# A nanobody against a DUF1428 domain-containing protein

The surface this nanobody covers on its target, a DUF1428 domain-containing protein, is a helical stretch near the C-terminus and the loop that follows it. Acidic side chains lie there alongside nonpolar ones.

Target sequence: MFISIYIYRVPRENVDVFLRVQRDAAEIYRCWGAIDDVTFAPVSLEAKYGCAGFTGAFDIRDGEEVFIGVSSFHDRAHHDTVMAQVDRDERISELYEEVASLLDIGRVVRGEFERVERPGN

Starting nanobody: QVQLVESGGGSVQAGGSLRLSCAASGQTSSIRAMGWFRQAPGKEREGVAALFRKTGFTYYADSVKGRFTVSLDNAKNTVYLQMNSLKPEDTALYYCAATDEKFYNVRSADSYNYWGQGTQVTVSA

All structures and binding effects here come from computation, not from laboratory measurement. Each chain is numbered sequentially, without an antibody numbering scheme. Every swap is made in the binder's current lead, initially the starting nanobody.

## CDR3 and CDR1 along the helical face

Would the V106P mutant be a stronger or a weaker candidate for binding the target?

Prediction: Stronger, it seems. V106, in CDR3, makes no steady contact, whereas proline rests against target A100 and may also stiffen the loop. Binder R32 and K102 gain salt bridges to target E90, and K102 meets target S93, though binder T55 loses a backbone hydrogen bond. This mutant becomes the current lead.

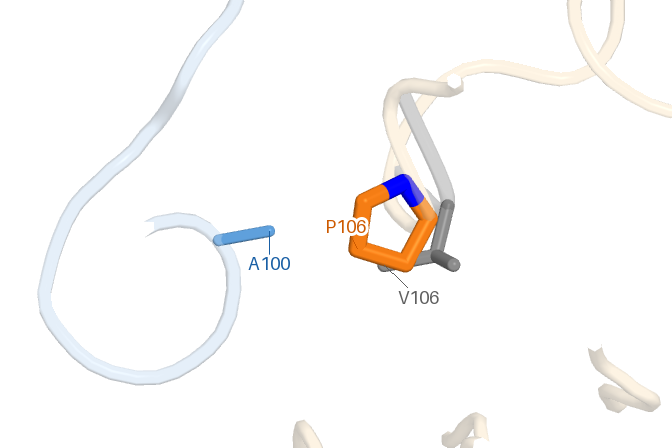
V106P beside target A100, with the old side chain gray, the new one orange and target residues blue. Here and below, any dashes link polar atoms that lie close in one sampled model; the text counts only contacts that most of the models share.

What happens to binding in the K102R mutant?

Prediction: It likely stays put. The CDR3 lysine hydrogen-bonds to the backbone of target D87, pairs with E90 and touches S93. Arginine engages the same residues and adds bonds to the target backbone at R88 and D89, without evident benefit. The lead keeps lysine.

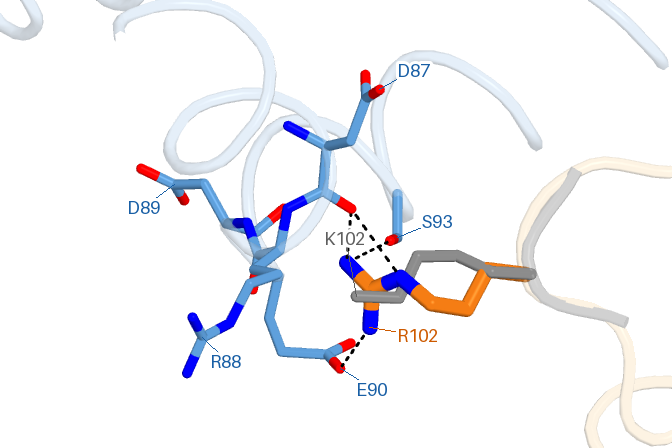
K102R with target D87, R88, D89, E90 and S93.

Does R32Q improve binding, or is it a liability?

Prediction: It's a liability. Neutral glutamine in CDR1 gives up arginine's salt bridge to target E90 and only grazes target E97. Despite small gains elsewhere, the bridges from binder K54 to target E94 and binder K102 to target E90 also disappear. Positive charge here probably suits the acidic helix, and R32 stays.

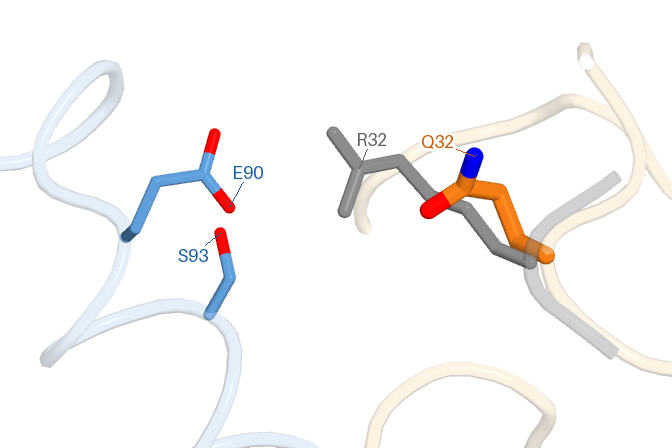
R32Q near target E90 and S93.

What consequence does R107S have for target engagement?

Prediction: Probably weaker engagement. The CDR3 arginine lies against target D104 and hydrogen-bonds to the target backbone at A100 and L103. Serine hardly reaches D104 and may be too small for this spot. The swap is dropped.

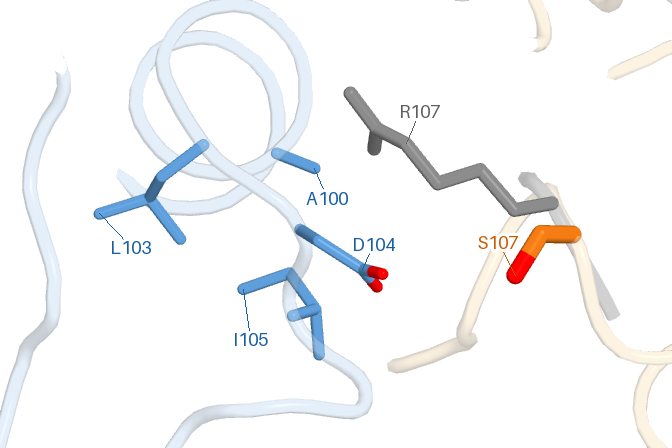
R107S with target A100, L103, D104 and I105.

Does the F103I mutant retain, exceed or fall short of the current lead's binding?

Prediction: It falls short. The phenylalanine ring in CDR3 spans target D87, I92 and Y96, while isoleucine merely brushes Y96, and binder F52, K102 and Y104 also shed contacts. A greasy side chain alone is apparently not enough, so F103 stays.

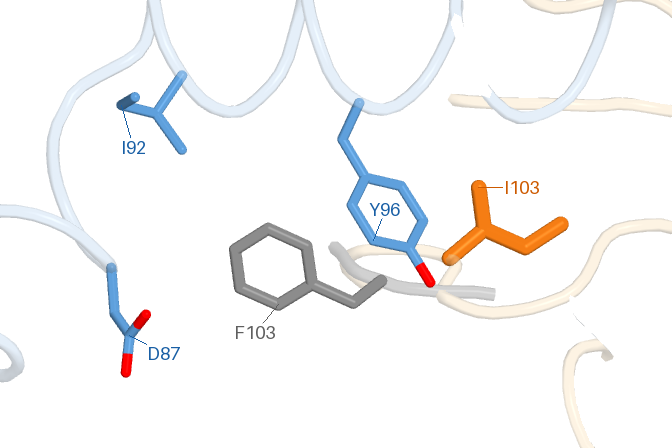
F103I with target D87, I92 and Y96.

Would Y104I make a stronger or a weaker candidate?

Prediction: Much stronger, it seems. The CDR3 tyrosine makes a backbone hydrogen bond with target Y96 and another hydrogen bond to E97. Isoleucine makes neither and scarcely touches Y96, so its own contacts do not explain the gain.

Its neighbors may simply settle better: binder F103 takes over the backbone bond to target Y96, K102 trades packing for a hydrogen bond to target S93, and F57 reaches target E97, although F52 leaves target S101. The current lead is now V106P/Y104I.

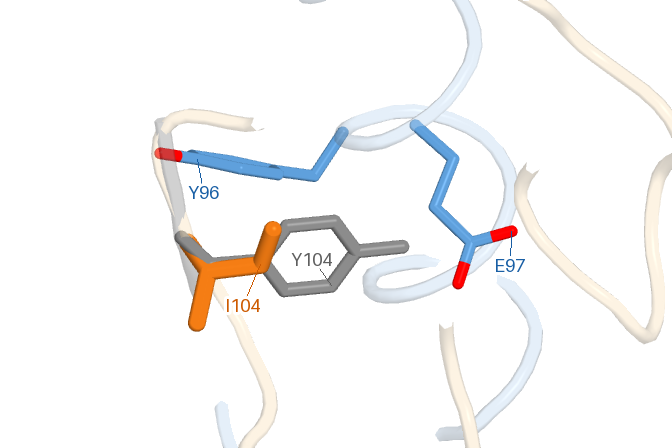
Y104I beside target Y96 and E97.

## CDR2 and CDR3 around the target's Y96 and E97

What happens to binding with T55S?

Prediction: It likely stays put. The CDR2 threonine sits against target E94 and E97 and hydrogen-bonds to E97. Serine loses the packing but keeps the bond, suggesting that the methyl group is dispensable. The lead keeps threonine.

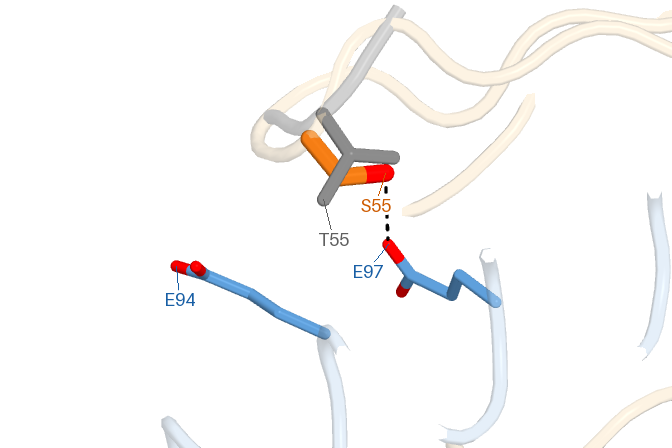
T55S with target E94 and E97.

Is I104T an improvement or a liability?

Prediction: A serious liability. Like isoleucine, threonine only skims target Y96, and it also grazes A100. Binder F103 loses its contact with target D87, while R32 gains a salt bridge to target E97. A smaller, more polar residue may support CDR3 less well, though the contacts hardly account for so large a drop. I104 stays.

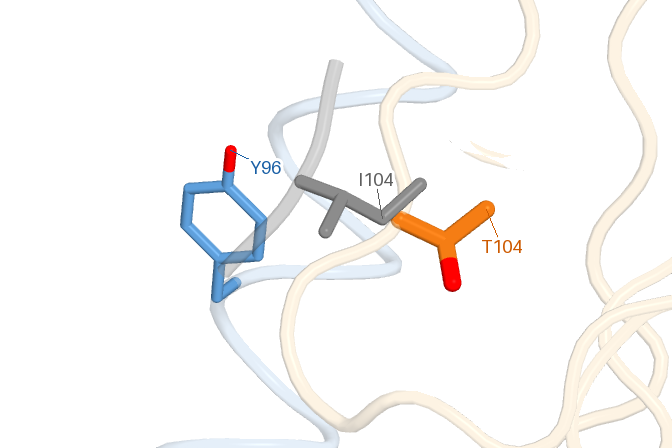
I104T beside target Y96.

What does F57T do to target engagement?

Prediction: Probably weakens it. The CDR2 phenylalanine lies across target E97, E98 and S101, and threonine barely reaches any of them. Even glutamates have nonpolar stems, which a broad ring can plausibly cover better. F57 is kept.

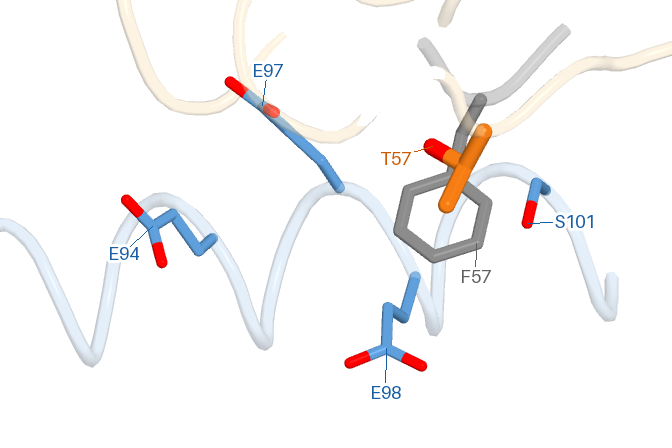
F57T with target E94, E97, E98 and S101.

Does F103L retain, exceed or fall short of the current lead's binding?

Prediction: It falls far short. Leucine preserves the packing and backbone hydrogen bond with target Y96 but loses D87 and I92. As with isoleucine, the branched chain seems unable to span the patch that the ring covers. The lead is unchanged.

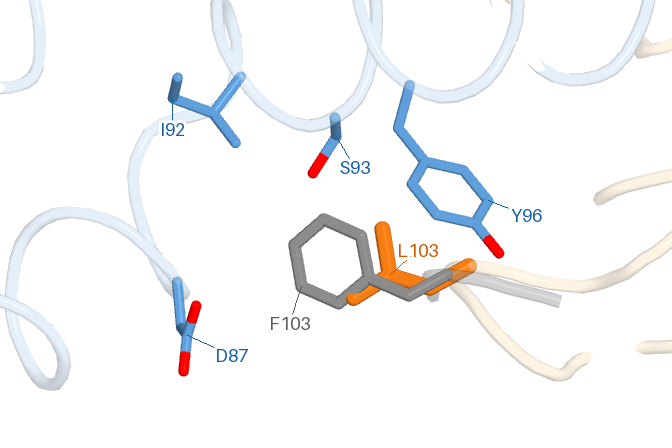
F103L with target D87, I92, S93 and Y96.

## The target loop beyond the helix

Would R107D be a stronger or a weaker candidate?

Prediction: Neither; it seems equivalent. In this lead, arginine forms a salt bridge with target D104 as well as its backbone bonds to target A100 and L103. Aspartate loses these and puts a like charge near D104. The contacts do not explain why this is tolerated when serine, in an earlier lead, was not. R107 stays.

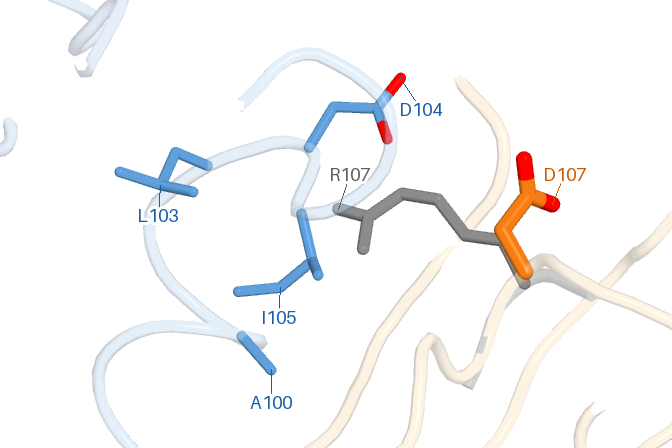
R107D with target A100, L103, D104 and I105.

What happens to binding in the N105F mutant?

Prediction: It likely drops sharply. The CDR3 asparagine lightly touches target Y96, D104, I105 and G106. Phenylalanine presses against target I105, but binder R107 loses its bonds to the target backbone, and binder K102 trades target S93 for the backbone of R88. The ring's bulk may push CDR3 out of position. The swap is dropped.

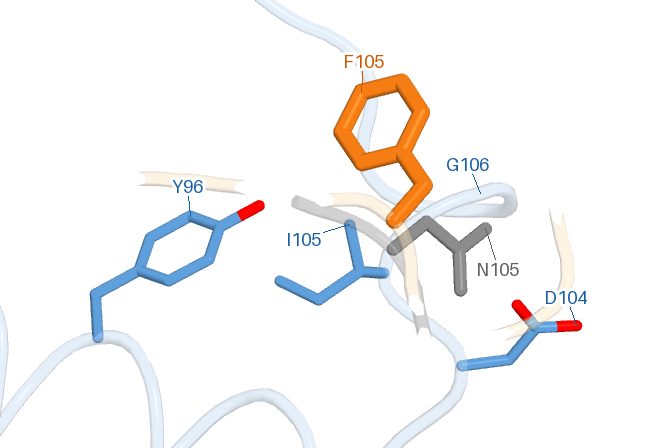
N105F with target Y96, D104, I105 and G106.

## Aromatic contacts on the helix

Does F52K improve binding, or is it a liability?

Prediction: It's a major liability. The CDR2 phenylalanine rests on target E97 and A100. Lysine could in principle pair with the glutamate, but this mutant has no reliably modelled binding position, so its contacts cannot be read. The ring may help seat the nanobody, and it stays.

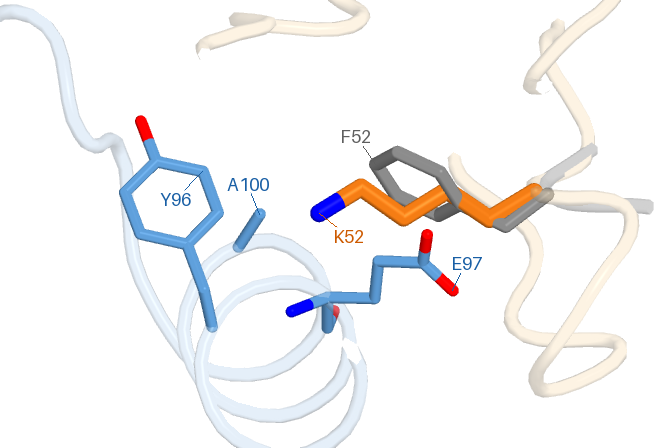
F52K laid onto the earlier design's pose, with target Y96, E97 and A100.

What follows from F103K for target engagement?

Prediction: Probably weaker engagement. Lysine keeps both interactions with target Y96 and forms a salt bridge with D87, but it loses I92, and binder K102 loses its bond to target S93. The charge pair apparently cannot replace the ring's coverage. F103 remains.

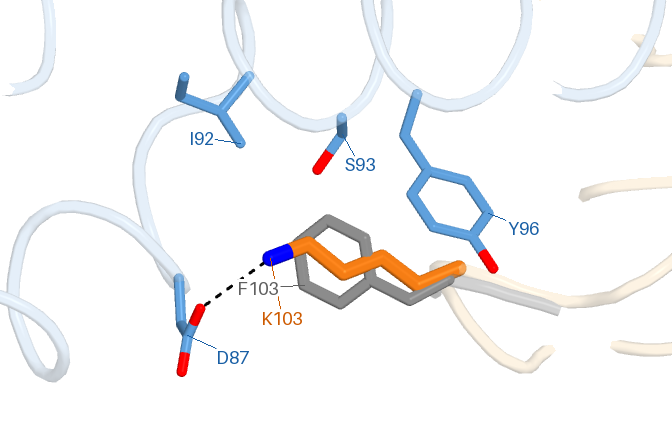
F103K with target D87, I92, S93 and Y96.

Does I104F retain, exceed or fall short of the current lead's binding?

Prediction: It falls short. Where isoleucine only grazes target Y96, phenylalanine takes the backbone hydrogen bond to it, and binder F103 loses that bond. This echoes the original tyrosine, suggesting that a ring here favors a poorer loop arrangement. The lead keeps isoleucine.

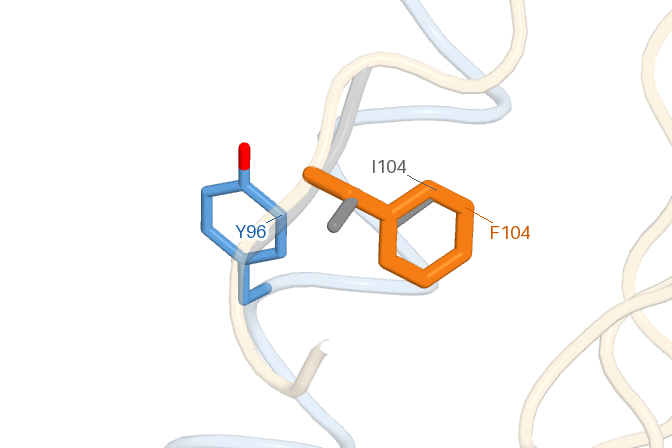
I104F beside target Y96.

Would F103H be a stronger or a weaker candidate?

Prediction: Weaker, it seems. Histidine holds on to target Y96 and hydrogen-bonds to S93, which binder K102 releases. The smaller, polar ring leaves target D87 and I92, and the swap is dropped. Every replacement tried here loses I92, which points to that contact as important.

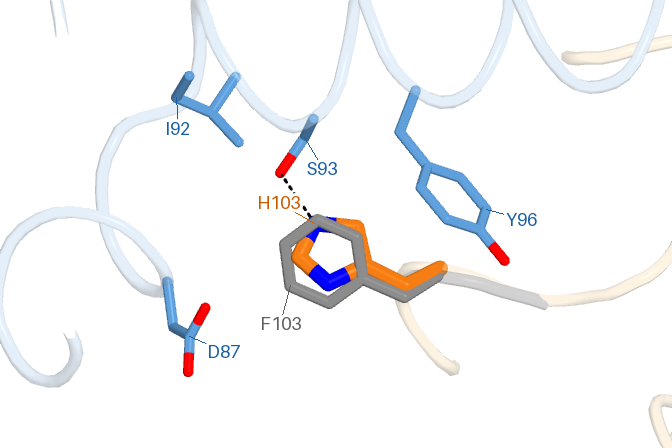
F103H with target D87, I92, S93 and Y96.

## The polar edges of the site

What happens to binding with K102L?

Prediction: It likely stays put. Leucine gives up lysine's bonds to target D87, E90 and S93, just brushing S93, and binder R32 loses its bridge to target E90. These polar contacts may be worth little overall, perhaps because water competes for them. The lead keeps lysine.

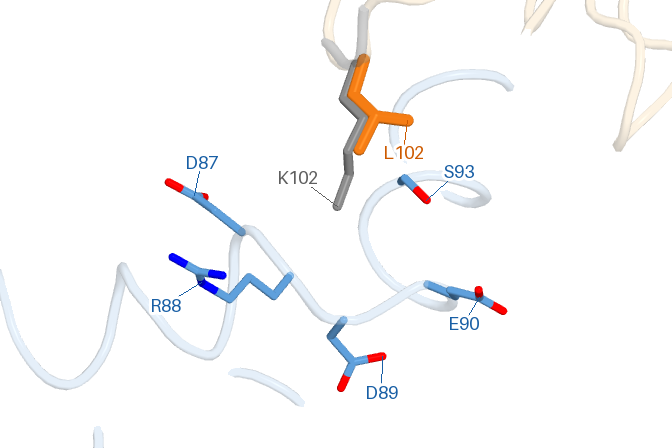
K102L with target D87, R88, D89, E90 and S93.

Is R107Q an improvement or a liability?

Prediction: Neither; it's neutral. Glutamine replaces arginine's salt bridge and backbone bonds with a hydrogen bond to target D104. Together with aspartate, it suggests that positive charge is unnecessary here. The lead is unchanged.

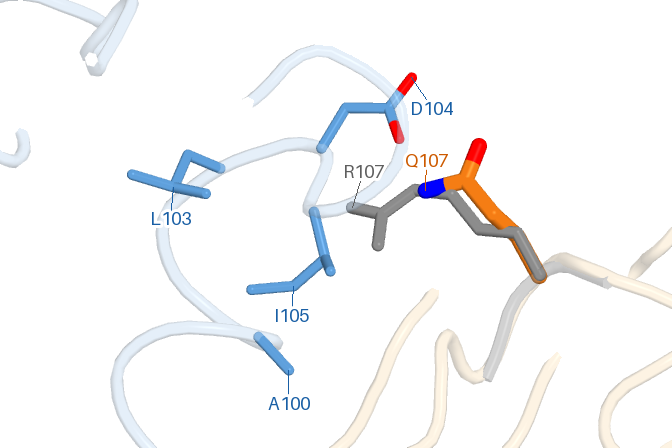
R107Q with target A100, L103, D104 and I105.

## What this target wants from a binder

The best design overall is V106P/Y104I, with a confidently modelled interface and far better predicted binding than the starting nanobody.

Final sequence: QVQLVESGGGSVQAGGSLRLSCAASGQTSSIRAMGWFRQAPGKEREGVAALFRKTGFTYYADSVKGRFTVSLDNAKNTVYLQMNSLKPEDTALYYCAATDEKFINPRSADSYNYWGQGTQVTVSA

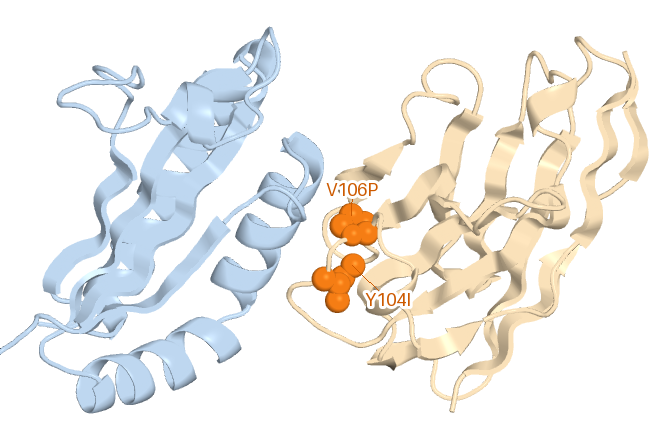
The whole final complex, with the target pale blue, the binder pale orange and the side chains that differ from the start as orange spheres.

The predictions favor phenylalanines laid across the helical face: binder F52 on target E97 and A100, binder F57 on target E97, E98 and S101, and binder F103 on target D87, I92 and Y96. Every replacement tried at these positions lowers predicted binding, even one that adds a salt bridge.

Within the binder's CDR3, they favor proline at 106 against target A100, a compact nonpolar isoleucine at 104, and the modest asparagine at 105. Rings at 104 or 105 and threonine at 104 are best avoided, probably because of how they position the loop.

The polar positions are more forgiving. Binder 55 accepts serine, 102 accepts arginine or leucine, and 107 accepts aspartate or glutamine, though serine there is disfavored. Arginine is preferred over glutamine at binder 32, but its bridge to target E90 can be lost without predicted cost, so that pair alone may not be the reason. Despite this surface's acidity, the predictions reward close aromatic packing and a well-seated CDR3 more consistently than charge pairing.